Mutating a minibinder against a PadR family regulator

The target is a bacterial transcriptional regulator of the PadR family, with this sequence: MYKELVMAKTNAAFMSGIPELVVLRLLSRSEMYGYELIRAIRLTSGESIVLAEGVVYPTLHGLEQRGLLKAKEKLVKGRLRVYYQTTAKGKKRLVELENDWHRINNGVEAILRRVVCQN

The starting design is an 87-residue minibinder: MRYRILSVRKYRRRSRSSGRTEYYYEIRIRAVGSTREETLRLRFDSLRQLHEFVFRLEPYGDVDDDEFLRRLLALARRMGIPVTRSQ

Predicted complex (target, then binder):
């Protein structure tokens, strides 16, 4: 867990947006319950993003409070689960976050490659 | 399967300290096939508390019903969630 988050720890502002981005994206495509979402993040990122329960639940709660997710309690095979899904408002926020990600990523790539004009 | 979660219900109650209407949430668990009144009620003071409880319990969803019930009650105790028996 911590090894996969070492890069994220070195950029606190960058990390503050990553859980929100990946959660909104995955839940925009299908509803999932909390543990299912944790697994989906890990598997779809090829193990590159592994978020702990202590990160995911506060993220889900914060997004729900802001109206970006909706939550439903369901009984499934005798178990109670809470399913989340991205709302229309959440999808608008997702577009903003994806645009920010592309801009930041392009900027970082430019810096790392040190593009320099010569005469 | 000897125990079954029946429902999540929202209840209305007048607060004695403020006089305002308050809402709480309840999970009801009943023994399947029992003729005795063995309904357990877990009372939650907020939807947030209910959702956090369910989230923390989800990793144990593969255990059998007796073990799941034991883990559920242990978690309720740790979180200070009242459990009562009703008719």

The site on the target has a helical part, including Gly34, Tyr35, Ile38, Glu53, Tyr57 and His61, and a part made of strands, including Glu73, Leu75 and Arg79 to Val82. The binder lays its first helix across both, while its own strands and second helix meet the region around target Arg79 and Leu80. Nothing here is measured; every structure and outcome is a prediction. Each round mutates the parent, meaning the best design so far, and is judged against it.

Round 1. The predicted annotation for p.Glu58Val is strongly affinity-reducing. In the parent, Glu58 of the first helix rests against target Tyr33 and hydrogen-bonds to the backbone of target Tyr35. The mutant has no reliable bound model. Valine's short, nonpolar side chain cannot make that hydrogen bond, which is a plausible cause.

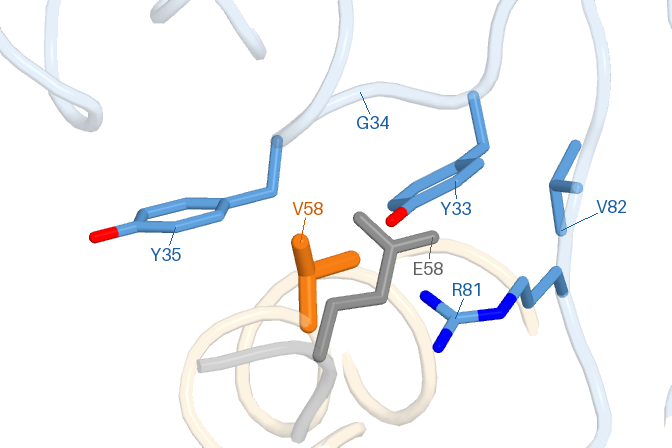
The p.Glu58Val mutant is laid onto the parent's pose, with the old side chain gray, the new one orange, and target residues including Tyr33, Gly34 and Tyr35 blue. Throughout, dashed lines are the polar contacts of just the one model drawn; only those that persist from model to model count as bonds in the text.

Round 2. The computed effect of p.Glu58Ile with p.Asp65Val on binding is severely detrimental, and the binder's placement becomes uncertain. Isoleucine cannot replace the glutamate's hydrogen bond, and valine in the second helix cannot keep Asp65's salt bridge to target Arg79. Either loss might account for the result.

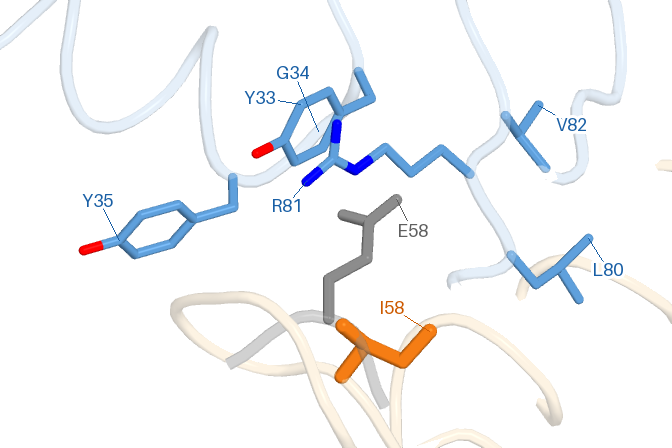
The p.Glu58Ile mutation is shown with target Tyr33, Gly34, Tyr35 and Arg81.

Round 3. Here p.His51Arg leaves the binder about as sticky toward the target as before, by prediction. His51, on the first helix, hydrogen-bonds to target Glu73 and touches target Val82. Arginine keeps the Val82 contact and forms salt bridges with target Glu64 and Glu73, while binder Phe55 reaches target Leu60. The cost of desolvating and ordering a long side chain may offset the new charge pairs. The parent keeps histidine.

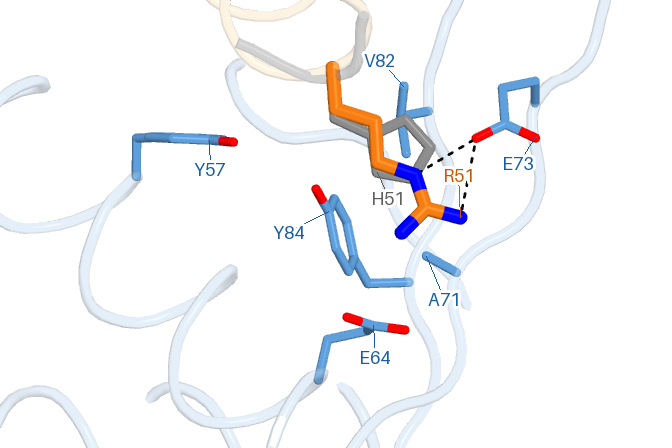
The p.His51Arg mutation is shown with target Glu64, Glu73 and Val82.

Round 4. For p.Ile27Ser with p.Phe68Ala, the predicted annotation is sharply affinity-reducing. In the parent, Ile27 on the second strand meets target Leu80, and Phe68 on the second helix lies against target Arg79. No dependable complex emerges with the smaller residues. Removing this much hydrophobic bulk could loosen the interface, the binder's own core, or both.

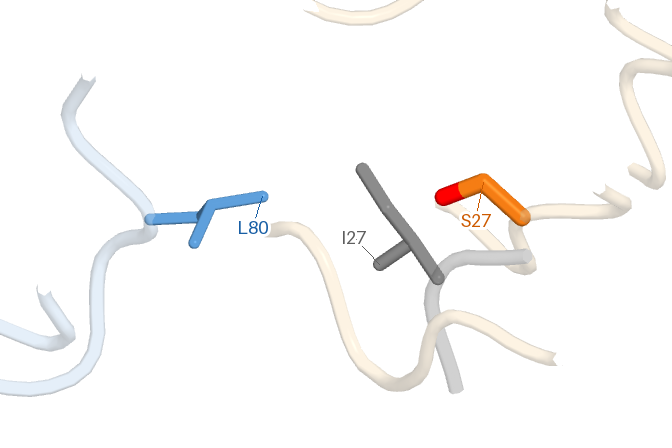
The p.Ile27Ser mutation is shown beside target Leu80.

Round 5. The modelled effect of p.His51Phe with p.Phe55Trp on binding is highly detrimental. The parent's Phe55 nestles among Gly34, Ile38, Glu53, Val56 and Tyr57 of the target's helices, where tryptophan may be too large. Phenylalanine at binder position 51 also lacks a donor for target Glu73. The mutant cannot be placed reliably, and the two effects are not separable.

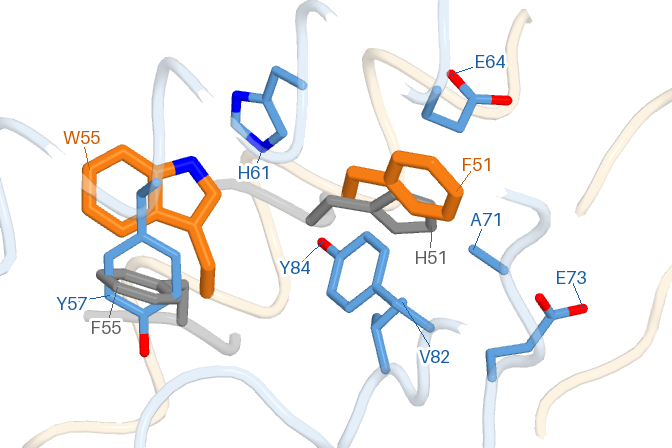
The p.Phe55Trp and p.His51Phe mutations appear with target Tyr57, His61, Glu73 and Val82.

Round 6. Together, p.Arg48Ser and p.Val54Glu are predicted to render the binder far less sticky. Binder Arg48, on the first helix, has a backbone hydrogen bond with target Tyr57, and both leans on and hydrogen-bonds to target His61. Binder Val54 sits against target Leu80, Arg81 and Val82. The new contacts are uncertain, but serine may fall short of His61, and glutamate would put a charge into a largely nonpolar contact.

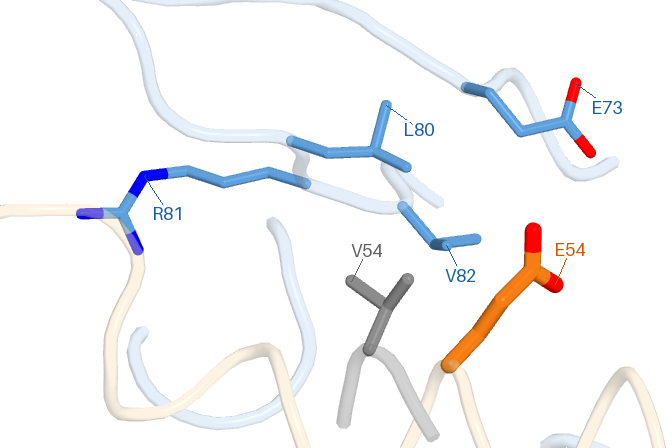
The p.Val54Glu mutation is laid onto the parent's pose near target Leu80, Arg81 and Val82.

Round 7. The computed annotation for p.Arg48His is roughly affinity-neutral. Histidine preserves arginine's interactions with target Tyr57 and His61 and adds packing and a hydrogen bond to Tyr57; binder Phe55 also touches target Leu60. These additions bring no clear benefit, so the mutation is not kept. It does suggest that a full positive charge is dispensable here.

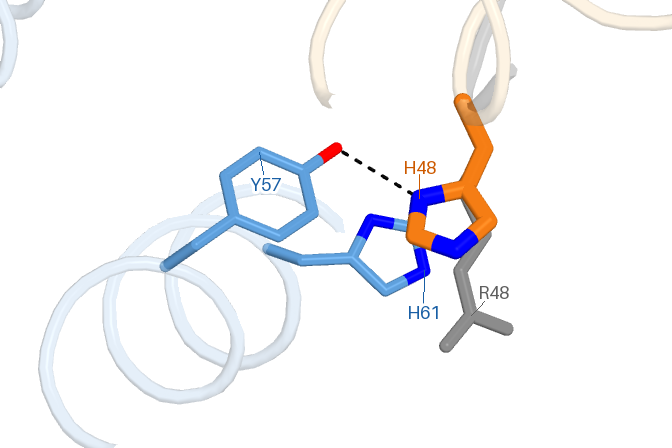
The p.Arg48His mutation is shown with target Tyr57 and His61.

Round 8. The predicted effect of p.Phe55Tyr on binding is strongly detrimental. Only a hydroxyl is added, yet the binder no longer settles into a credible position. The pocket around target Ile38 and Val56 probably offers neither room nor a suitable hydrogen-bond partner for a polar tip on the ring.

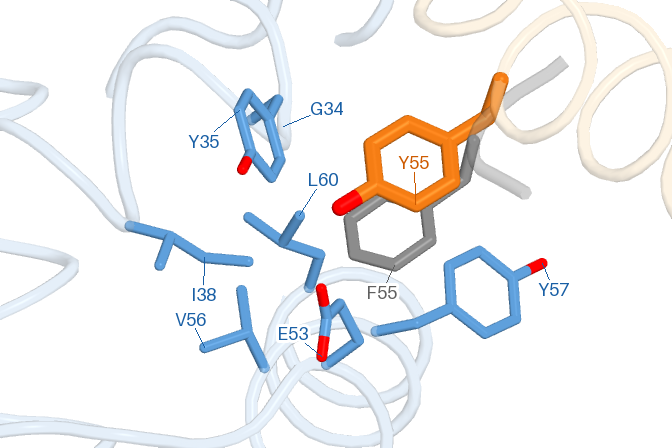
The p.Phe55Tyr mutant is laid onto the parent's pose among target Gly34, Ile38, Glu53, Val56 and Tyr57.

Round 9. The pair p.His51Asn and p.Val54Asn makes the modelled binder much less sticky, with no trustworthy arrangement on the target. Asparagine may be too short to reach target Glu73 as His51 does. In place of Val54, it presents a polar amide to target Leu80 and Val82. It is also a poor helix former, so the binder's first helix may suffer.

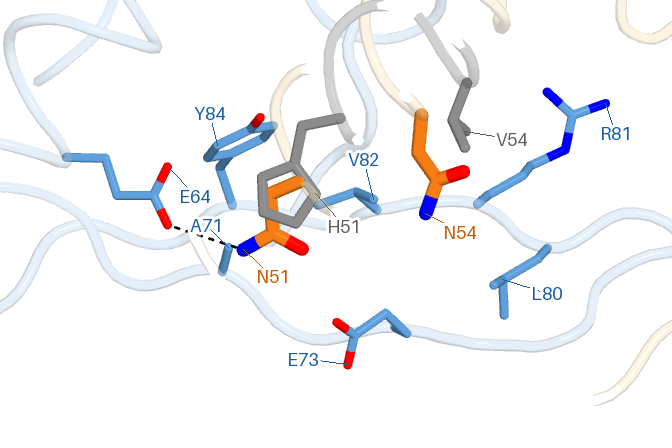
The p.His51Asn and p.Val54Asn mutations appear with target Glu73, Leu80, Arg81 and Val82.

Round 10. The annotation predicted for p.Glu58Lys is heavily affinity-reducing, and the bound geometry is unresolved. Lysine is long and polar, but it cannot accept a hydrogen bond from the backbone of target Tyr35 as glutamate can. Alongside the valine and isoleucine results, this points to a need for an acceptor here.

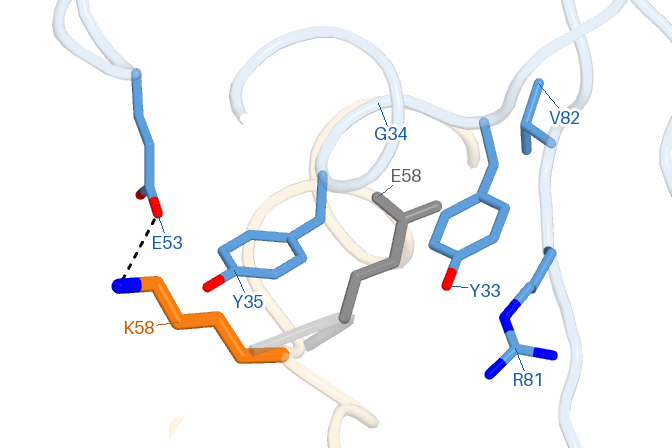
The p.Glu58Lys mutation is shown with target Tyr33, Gly34, Tyr35 and Glu53.

Round 11. The expected effect of p.His51Leu with p.Asp65His on binding is very detrimental. Leucine cannot hydrogen-bond to target Glu73, and histidine lacks the negative charge that pairs with target Arg79. With no convincing complex to inspect, the loss of these polar links is a likely explanation, though neither is tested alone.

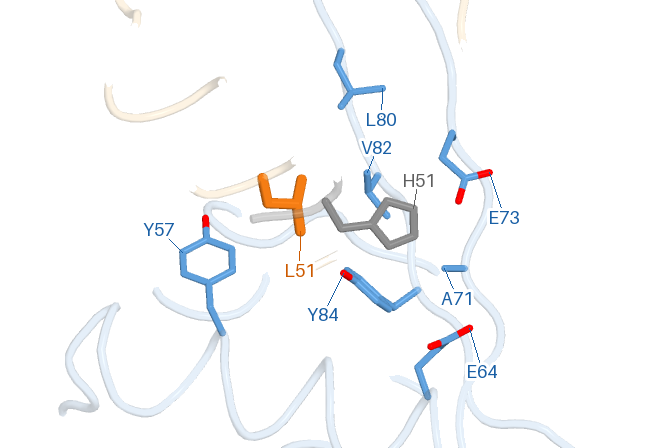
The p.His51Leu mutation is shown with target Tyr57, Glu73 and Val82.

Round 12. In the prediction, p.Arg48Trp renders the binder far less sticky and leaves its position in doubt. Arginine and histidine both fit beside target Tyr57 and His61 and hydrogen-bond to the latter. The bulky, rigid indole may be unable to do the same.

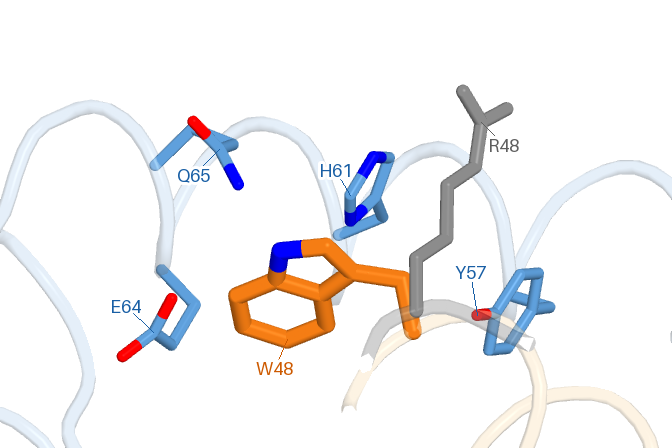
The p.Arg48Trp mutation is shown with target Tyr57, His61, Glu64 and Gln65.

Round 13. For p.His51Arg with p.Glu52Ala, the computed annotation is affinity-reducing. Arginine again bridges to target Glu64 and Glu73, alanine still touches target Tyr57 as Glu52 does, and binder Met1 and Tyr3 gain contact with target Arg79. Since p.His51Arg alone is about neutral, the alanine is the likely liability, at least in this pairing. The contacts do not show why.

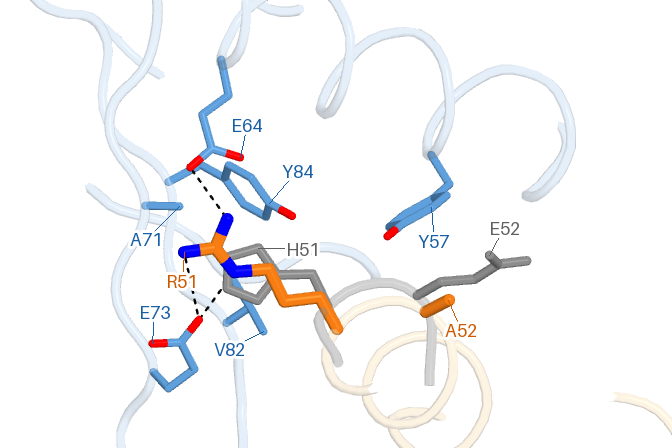
The p.His51Arg and p.Glu52Ala mutations appear with target Tyr57, Glu64, Glu73 and Val82.

Round 14. The predicted effect of p.Arg48Glu with p.Pro59Lys on binding is strongly favorable, and this mutant becomes the parent. Glu48 retains arginine's interactions with target Tyr57 and His61. In the loop after the first helix, Lys59 lies against target Tyr35, as proline does, and adds a salt bridge to target Glu53. Binder Glu58 gains contact with target Arg81 and a hydrogen bond to the backbone of target Val82, while binder Tyr3 hydrogen-bonds to target Arg79. Lysine seems well suited, offering a hydrocarbon stem to the ring and a charged tip to the acid. Glutamate may also be a better partner for His61, so neither mutation earns the credit alone.

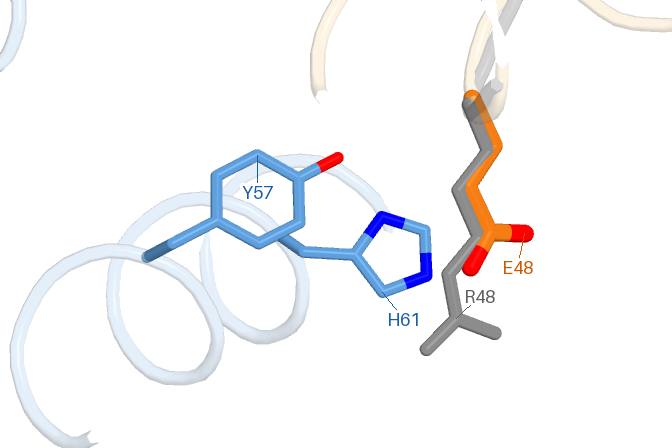
The p.Arg48Glu mutation is shown with target Tyr57 and His61.

Round 15. With p.Phe55Arg, the binder is computed to be much less sticky, and no well-defined complex results. A flexible, charged side chain replaces the ring that sits against target Ile38, Val56 and Tyr57. As with tyrosine, the inference is that this pocket accommodates polar groups poorly.

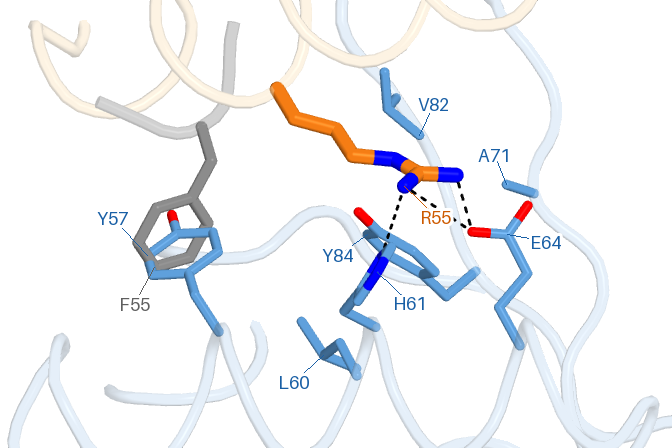
The p.Phe55Arg mutation is shown with target Tyr57, Leu60, His61 and Glu64.

Round 16. The modelled annotation for p.Ser34Pro with p.Glu48Arg is strongly affinity-reducing. Binder position 34 lies in a loop and makes no lasting target contact with either residue. The restored Arg48 still touches target His61 but lacks Glu48's hydrogen bond to it. Binder Tyr60 and Val63 lose backbone hydrogen bonds to target Arg79, and binder Glu58 loses its bond to target Val82. New contacts from binder Tyr3 and Ile5 to target Arg79 and Gly78 evidently do not compensate. This fits a contribution from Glu48, although proline could also be distorting the binder.

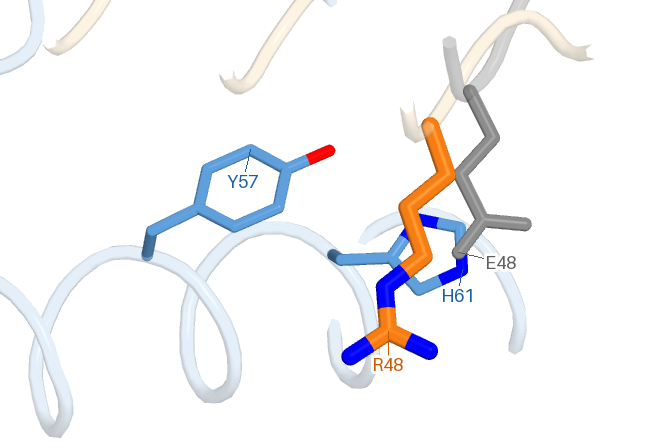
The p.Glu48Arg mutation is shown with target Tyr57 and His61.

Round 17. The computed effect of p.Lys10Tyr on binding is favorable, and the mutation is kept. Lys10, on the binder's first strand, has no consistent partner on the target, whereas tyrosine lies against target Glu73 and Leu80. Binder Val8 now meets target Leu75 and Gly78, and binder Tyr25 hydrogen-bonds to the backbone of Leu80. In exchange, binder Ile5 leaves Leu75 and Leu80, and binder Tyr3 loses its hydrogen bond to target Arg79. The broad ring probably helps the binder's sheet cover this hydrophobic patch.

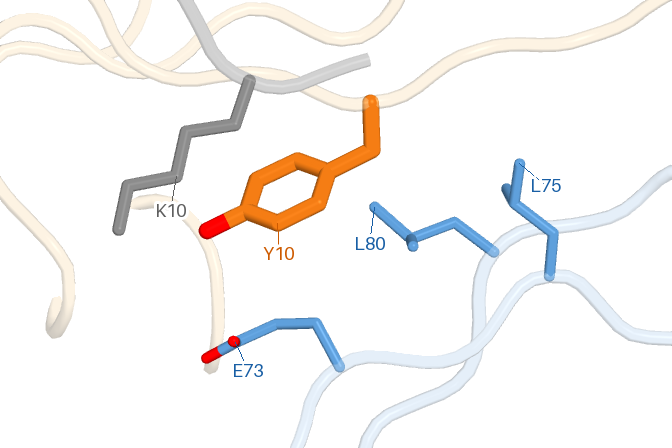
The p.Lys10Tyr mutation is shown with target Glu73, Leu75 and Leu80, with the old binder laid onto the new pose.

The best design overall carries p.Lys10Tyr, p.Arg48Glu and p.Pro59Lys. It is predicted to be far better than the start, and its interface is modelled with confidence. Its sequence is: MRYRILSVRYYRRRSRSSGRTEYYYEIRIRAVGSTREETLRLRFDSLEQLHEFVFRLEKYGDVDDDEFLRRLLALARRMGIPVTRSQ

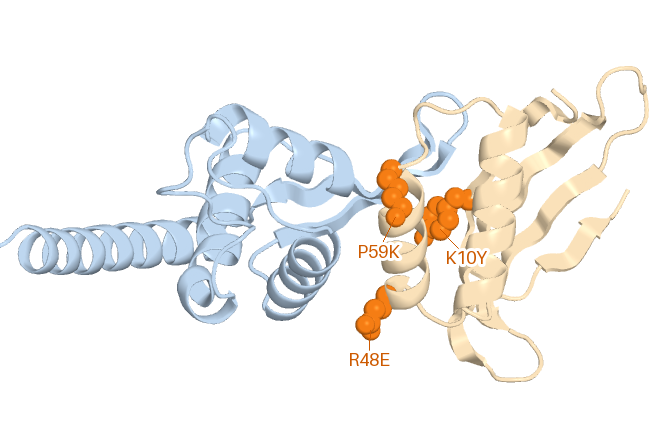
The whole final complex has the target in pale blue, the binder in pale orange, and side chains that differ from the start as orange spheres.

The predictions favor a binder whose first helix puts phenylalanine at position 55, in the pocket between the target's helices, and a compact nonpolar residue at 54, against target Leu80 and Val82. Around these they favor matched polar groups: Glu58 for the backbone of target Gly34 and Tyr35, histidine or arginine at 51 for target Glu73, and Asp65 for target Arg79. The gains come from Glu48 and Lys59 together, facing target His61 and Glu53, and from Tyr10 over target Leu80. Binder Ile27, Glu52 and Phe68 also seem worth keeping, though the evidence for them, as for Val54 and Asp65, comes from paired mutations.

The predictions argue against polar or larger replacements at binder position 55, side chains that cannot accept a hydrogen bond at 58, and tryptophan at 48. They also caution against judging a mutation by its new contacts alone, since the added bonds of binder Arg51 or His48 leave predicted binding about where it starts.